Q: Which surface of the target, a zinc finger CGNR domain-containing protein from Actinomycetes, does this minibinder cover?

The target is: MTDSVAPGALEQVRTFLNTWWVPNDTRVAEDRLPETLADPADLGEMAELRAALRAALGVERPAVLASWLERHPLRAGLSSDPESPPVVLTPEDGTAAGRVLAVVAEAVRAGQWARLKACPDCSWVFYDHSRNGSRRWCVMSPGGSDSRGCGSIAKVRAYRERRRA

The starting binder is: NFLEELADLYREFERKNPGDPELVAFFRRQEEQVRRAIEAGLTPREAKIALYYFRQALAEKPEGAFNRLRNYLARVEERRQ

Predicted complex (target, then binder):
Amino acid sequence: MTDSVAPGALEQVRTFLNTWWVPNDTRVAEDRLPETLADPADLGEMAELRAALRAALGVERPAVLASWLERHPLRAGLSSDPESPPVVLTPEDGTAAGRVLAVVAEAVRAGQWARLKACPDCSWVFYDHSRNGSRRWCVMSPGGSDSRGCGSIAKVRAYRERRRA
Amino acid sequence: NFLEELADLYREFERKNPGDPELVAFFRRQEEQVRRAIEAGLTPREAKIALYYFRQALAEKPEGAFNRLRNYLARVEERRQ
């Protein structure tokens, strides 16, 4: 479980992105975003942001961020909280999108965004804690009745194929 | 007005698919299901969420998208039990 958890506030973004995934047992996409939002008026923009950020997972410089930050500017400020970084990015607006973007921008600056990846089988978003940043599949994602991780399924499939050859 | 928004979404679908009466009839049945749920007492929040899922069906394959709508409405009904 903790193997997939993102550091600090980035875990909140991972949770937001995981409101959409494709369970490996049913292969029918799930979308729980509406049930997570306090204000359903945010649904349209937050669904758009989720899709944009998902398309930019695993890259060091997510180009889509530029246009989103024009829509939702961030402000740099000094924090007096000794538990936080001395310079923090906060949204200028009070929007849900602005709050997500502030976290994403900091993750990009800190070199953490590139480790946030979507599993190629189920689309579950995980943080790659591996030494070389080389992990490709989730450890475990919510499914219908099957709780096995996509990496385990891929390893079993590859083992069976080698035995056939 | 949720009922007006729902009717507008259905009319948009009908305009975009003039040569496919089976698909339009399928969407009509789904629109009727959502309309009846709203009339039966969905809260404003629940109605907005149902409309979100209905809108997904305009952009995706209808079968999968309407499965999420039906599952949501079932969860709403379970909470009332």
């Amino acid at each position: 479980m903790t193997d997939s958890v993102a550091p600090g506030a980035l875990e909140q973004v991972r949770t937001f992105l995981n409101t959409w995934w494709v369970p490996n047992d049913t292969r029918v996409a799930e979308d729980r975003l509406p049930e997570t939002l306090a204000d359903p008026a945010d649904l349209g923009e937050m669904a758009e942001l989720r899709a944009a950020l998902r398309a930019a997972l695993g890259v060091e410089r997510p180009a889509v961020l530029a246009s989103w930050l024009e829509r939702h500017p961030l402000r740099a400020g000094l924090s007096s909280d000794p538990e936080s970084p001395p310079v923090v990015l906060t949204p200028e607006d009070g929007t849900a999108a602005g709050r997500v973007l502030a976290v994403v921008a900091e993750a990009v600056r800190a070199g953490q965004w590139a480790r946030l990846k979507a599993c190629p089988d189920c689309s579950w978003v995980f943080y790659d804690h591996s030494r070389n940043g080389s992990r490709r599949w989730c450890v475990m994602s919510p499914g219908g009745s099957d709780s096995r991780g996509c990496g385990s399924i891929a390893k079993v499939r590859a083992y069976r194929e080698r035995r056939r050859a | 007005n949720f009922l007006e928004e729902l009717a507008d979404l259905y009319r948009e679908f009908e305009r975009k698919n003039p040569g496919d009466p089976e698909l339009v009839a399928f969407f009509r049945r789904q629109e009727e299901q959502v309309r009846r749920a709203i009339e039966a007492g969905l809260t404003p929040r629940e109605a907005k969420i149902a409309l979100y899922y209905f809108r997904q069906a305009l952009a995706e394959k209808p079968e999968g998208a309407f499965n999420r709508l039906r599952n949501y409405l079932a969860r709403v009904e379970e909470r009332r039990q």

A: Its third and fourth helices cover an acidic stretch of loop and short helix, from about V28 to P40 of the target, along with nearby L43 and R50. All structures here, and all verdicts on binding, are computed rather than measured. Each mutant is compared with the template, the best design so far.

Q: The binder's R45, in helix 3, hydrogen-bonds to the backbone of target P34, L37 and A38 and rests against P40. Any binding penalty from R to Y at position 45?

A: Yes, a large predicted penalty. The mutant has no reliable docked position. Arginine can donate hydrogen bonds to several backbone carbonyls at once, which tyrosine's lone hydroxyl probably cannot replace.

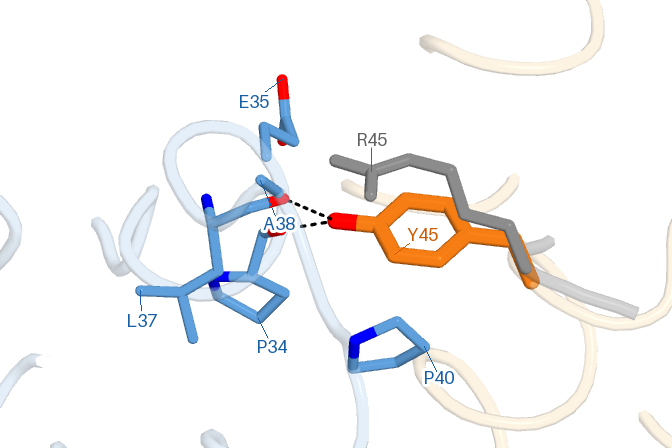
R to Y at position 45 near target P34, L37, A38 and P40, with the old side chain gray, the new one orange and target residues blue. Only one of the repeated predictions is pictured each time, with dashes for its possible hydrogen bonds; the text follows the consensus of the predictions, so the two can differ.

Q: Binder I49, in helix 3, touches target P34. R68, in helix 4, hydrogen-bonds to the backbone of target A29 and lies along E30 and D31. Does I to T at position 49 with R to M at position 68 enhance binding?

A: No, predicted binding falls sharply, and the binder's placement becomes uncertain. Threonine offers the proline less nonpolar surface and methionine cannot donate the hydrogen bond, but this mutant cannot separate the two effects.

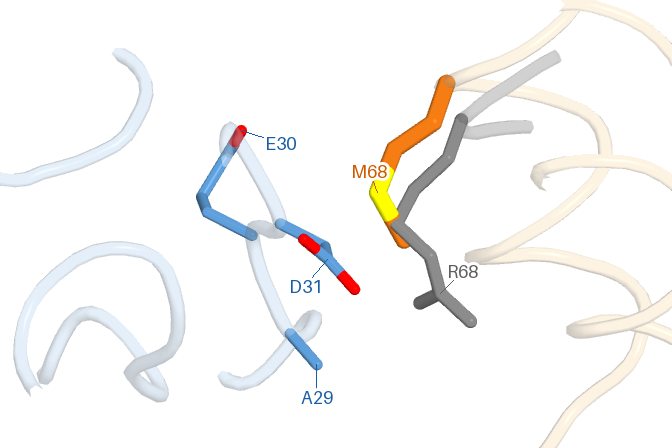
R to M at position 68 beside target A29, E30 and D31.

Q: Binder L23, in helix 2, and K61, in a loop, have no lasting target contact. Could L to A at position 23 with K to G at position 61 cost the binder some grip?

A: No, the predicted grip stays about as before. The new residues also stay off the target, which probably explains the tolerance. Neither is carried forward.

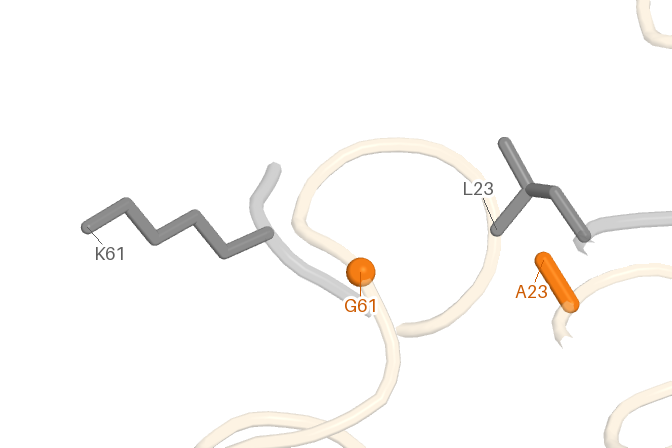
L to A at position 23 and K to G at position 61, with no target residue close enough to draw.

Q: Binder Y53, in helix 3, hydrogen-bonds to the backbone of target D31 and leans on P34. Any penalty from Y to V at position 53?

A: Yes, a heavy one is predicted, with no dependable binding arrangement. Valine is nonpolar, but it probably lacks the reach to cover the proline, and it has no hydroxyl.

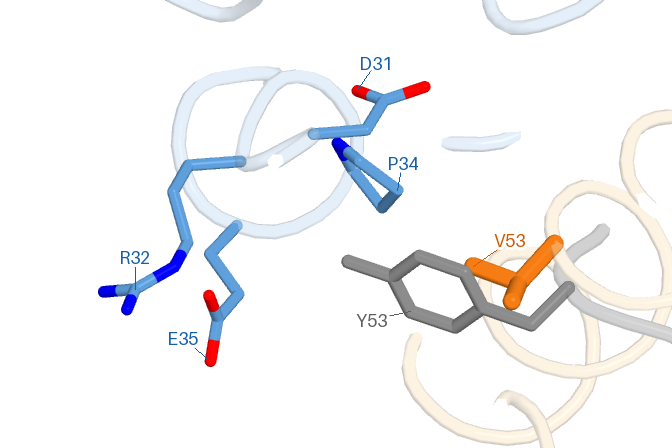
Y to V at position 53, overlaid on the template's pose, with target D31, R32, P34 and E35.

Q: Binder R45 holds the target backbone at P34, L37 and A38, and Y53 holds it at D31. Does R to K at position 45 with Y to N at position 53 enhance binding?

A: No, it greatly reduces predicted binding, and no clear complex emerges. Lysine keeps the charge without arginine's broad hydrogen-bonding group, while asparagine gives up the ring. Either could be responsible.

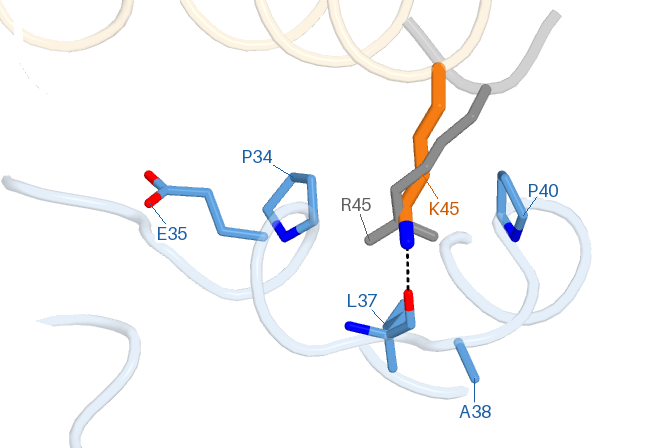
R to K at position 45 near target P34, E35, L37, A38 and P40.

Q: Binder R68 bonds to the backbone of target A29 and touches E30 and D31. Could R to M at position 68, by itself, cost some grip?

A: Yes, the predicted grip loosens. Methionine sits against A29 and D31, but the hydrogen bond and the E30 contact disappear, as does a positive charge that probably suits this acidic loop. The loss is milder than when position 49 also changed, suggesting that threonine added harm there.

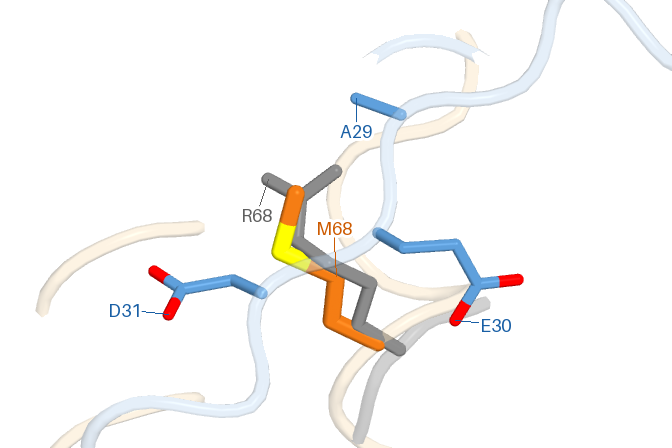
R to M at position 68, with target A29, E30 and D31.

Q: Binder Y52, in helix 3, hydrogen-bonds to target D31 and R50 and nestles against D31, P34 and L43. Any penalty from Y to K at position 52?

A: Yes, a severe predicted penalty, leaving the docking uncertain. Lysine might pair with D31, but it would bring positive charge near R50 and remove the flat ring that seems to fit between P34 and L43.

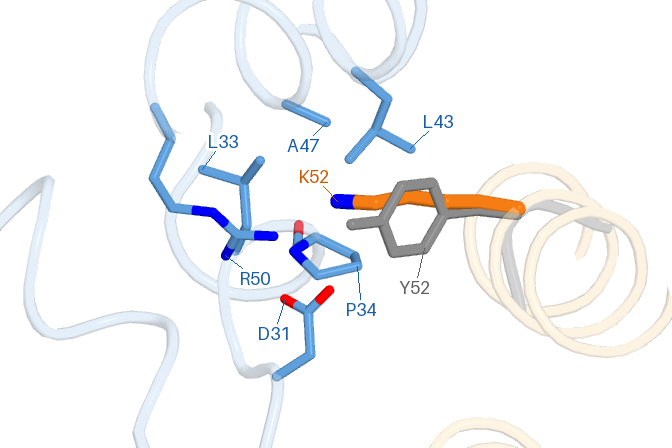
Y to K at position 52, overlaid on the template's pose, with target D31, P34, L43 and R50.

Q: Does Y to H at position 52, placing another ring where tyrosine links target D31 and R50, enhance binding?

A: No, predicted binding drops steeply, again without a trustworthy placement. A ring alone appears insufficient: histidine is shorter and probably cannot span the same partners.

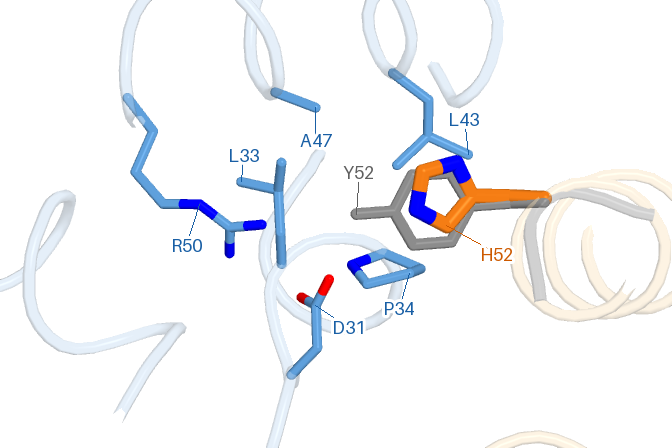
Y to H at position 52, overlaid on the template's pose, with target D31, P34, L43 and R50.

Q: Could Y to T at position 53, where tyrosine meets target P34 and the D31 backbone, cost some grip?

A: Yes, the predicted grip loosens greatly, and the mutant finds no convincing fit. Threonine keeps a hydroxyl, but presumably holds it too close to the helix to reach D31.

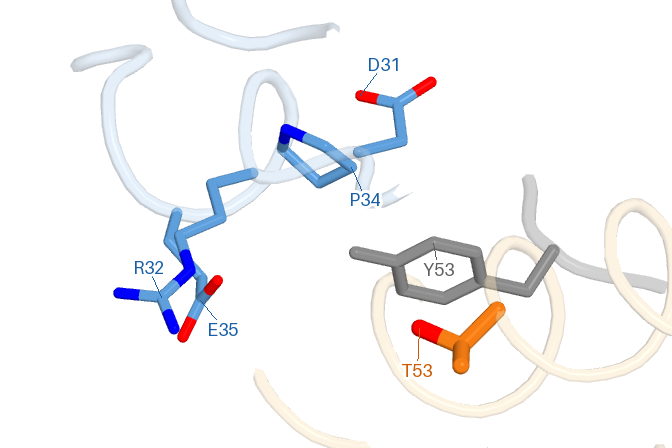
Y to T at position 53 near target D31, R32, P34 and E35.

Q: Binder N67, in helix 4, only grazes target V28. Any penalty from N to K at position 67?

A: None; it's a predicted bonus, and this mutant becomes the template. Lysine also just brushes V28, so contacts do not explain the gain. Extra positive charge near the acidic loop may help.

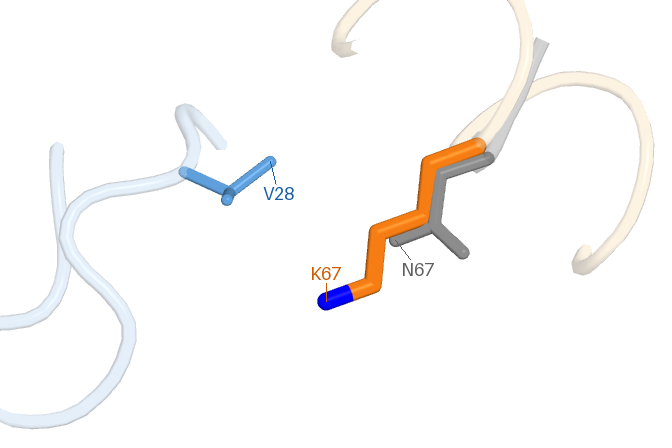
N to K at position 67 beside target V28.

Q: Binder Y10, in helix 1, and N71, in helix 4, make no consistent target contact. Does Y to R at position 10 with N to A at position 71 enhance binding?

A: Yes, it enhances predicted binding, and both join K67 in the template. Neither new residue engages the target, but K67 now settles against V28. Alanine may steady helix 4, or arginine may add distant attraction; the credit cannot be divided.

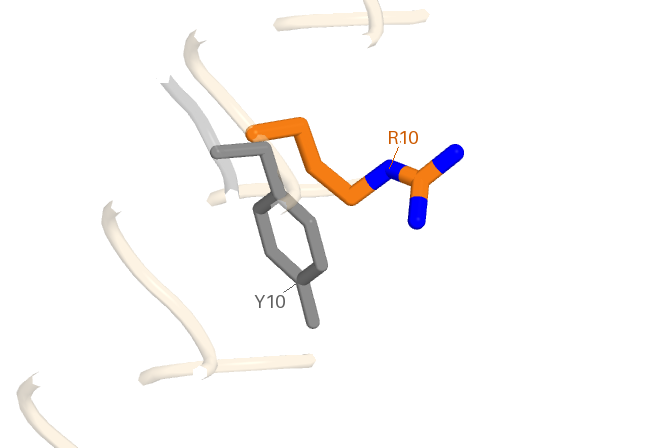
Y to R at position 10, with no target residue close enough to draw.

Q: In this template, binder Y53 bonds to the backbone of target D31 and presses on both D31 and P34. Could Y to N at position 53 alone cost some grip?

A: Yes, the modelled grip is far looser, with no settled docking. Like valine and threonine, asparagine is probably too short. Since it does this much alone, the earlier pairing says little about lysine at position 45.

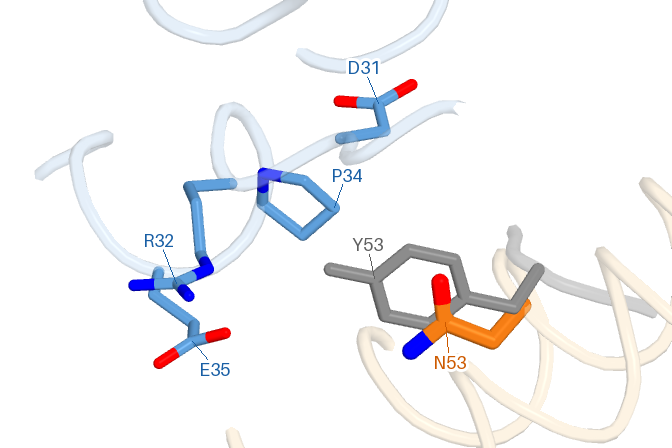
Y to N at position 53 near target D31, R32, P34 and E35.

Q: Binder R68 still bonds to the backbone of target A29 and lies along E30 and D31. Any penalty from R to H at position 68?

A: Yes, a large one is predicted. Histidine hydrogen-bonds to the backbone of both A29 and D31 and touches E30, yet binder Y53 loses its packing with D31, and Y72 its contact with target E35. Binder R75 also leaves the like-charged target R32. Hydrogen bonds apparently cannot make up for arginine's length and charge.

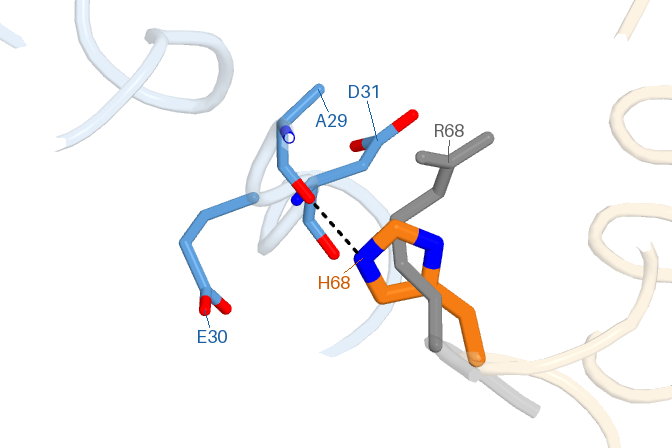
R to H at position 68 beside target A29, E30 and D31.

Q: In helix 4, binder Y72 rests on target E35, and R79 forms a salt bridge with it. Does Y to K at position 72 with R to H at position 79 enhance binding?

A: No, predicted binding is much weaker. Neither replacement keeps hold of the target, despite lysine's complementary charge. Binder K67 also parts from target V28, and R75 from R32. Helix 4 may lose its seating, though neither substitution can be singled out.

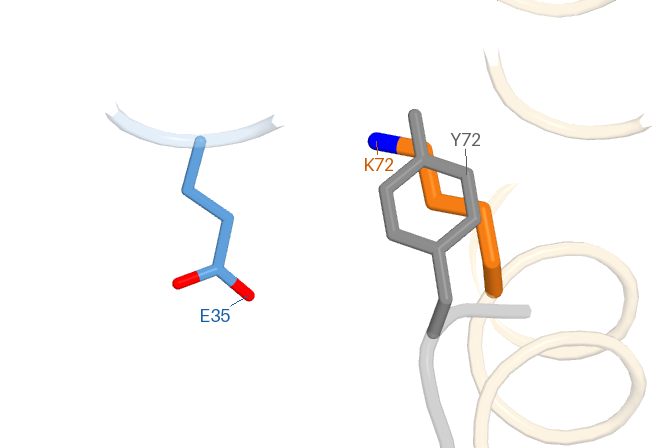
Y to K at position 72 near target E35.

Q: Binder Y52 now touches target A47 as well as its earlier partners. Could Y to H at position 52 cost this template some grip?

A: Yes, the predicted grip is far weaker, and the binder cannot be placed with assurance. The gains elsewhere do not seem to compensate for the shorter ring.

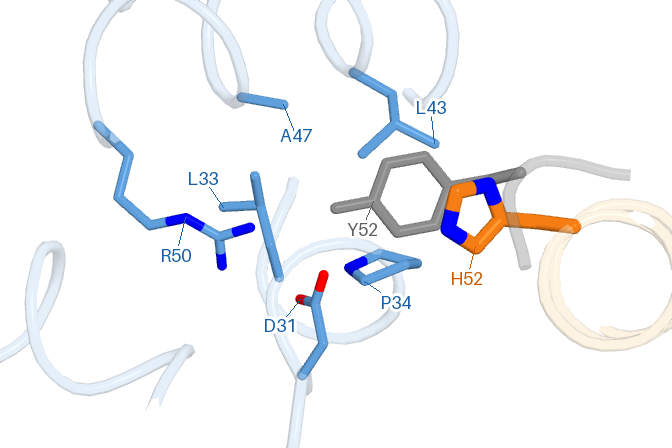
Y to H at position 52 among target D31, P34, L43, A47 and R50.

Q: Any penalty from R to L at position 68, where arginine meets target A29, E30 and D31?

A: Yes, a major predicted penalty. Leucine keeps only the E30 contact. Binder K67 loses target V28, R75 stops resting on R32, and the salt bridge from R79 to E35 breaks. As with methionine and histidine, removing the long, charged side chain probably weakens the hold on this loop.

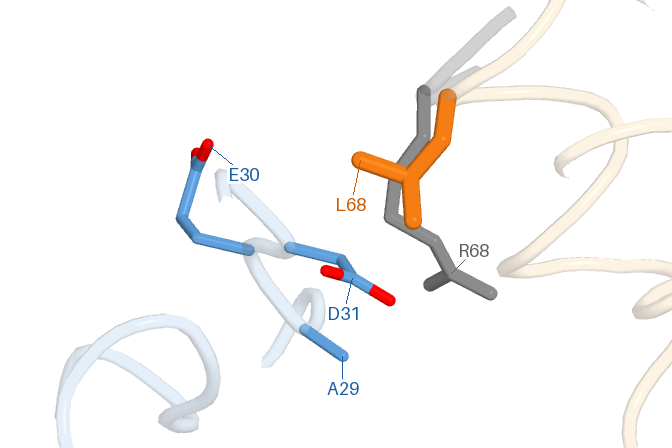
R to L at position 68 beside target A29, E30 and D31.

Q: Which design is best overall?

A: The template carrying Y to R at position 10, N to K at position 67 and N to A at position 71. It is predicted to bind far better than the start, with a confidently modelled interface.

Its sequence is: NFLEELADLRREFERKNPGDPELVAFFRRQEEQVRRAIEAGLTPREAKIALYYFRQALAEKPEGAFKRLRAYLARVEERRQ

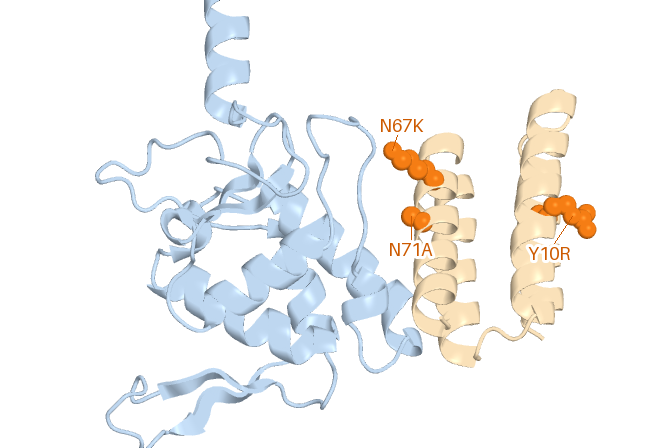
The final complex, with the target pale blue, the binder pale orange and the substituted side chains as orange spheres.

Q: What does this target want from a binder?

A: The predictions favor long side chains that reach its exposed backbone and cover its prolines. On helix 3, that means R45 for the backbone around target L37, Y52 between D31 and R50, and Y53 against D31 and P34, probably supported by a nonpolar I49.

On helix 4, they favor arginine at 68 along the acidic loop, lysine at 67 near target V28, and keeping the Y72 and R79 pair at E35. Away from the interface, R10 and A71 are favored as a pair.

Avoid shrinking the tyrosines at 52 and 53, replacing R45 with tyrosine, or giving up the charge and reach of R68. Positive charge appears useful near the acidic loop, but is no substitute for those rings.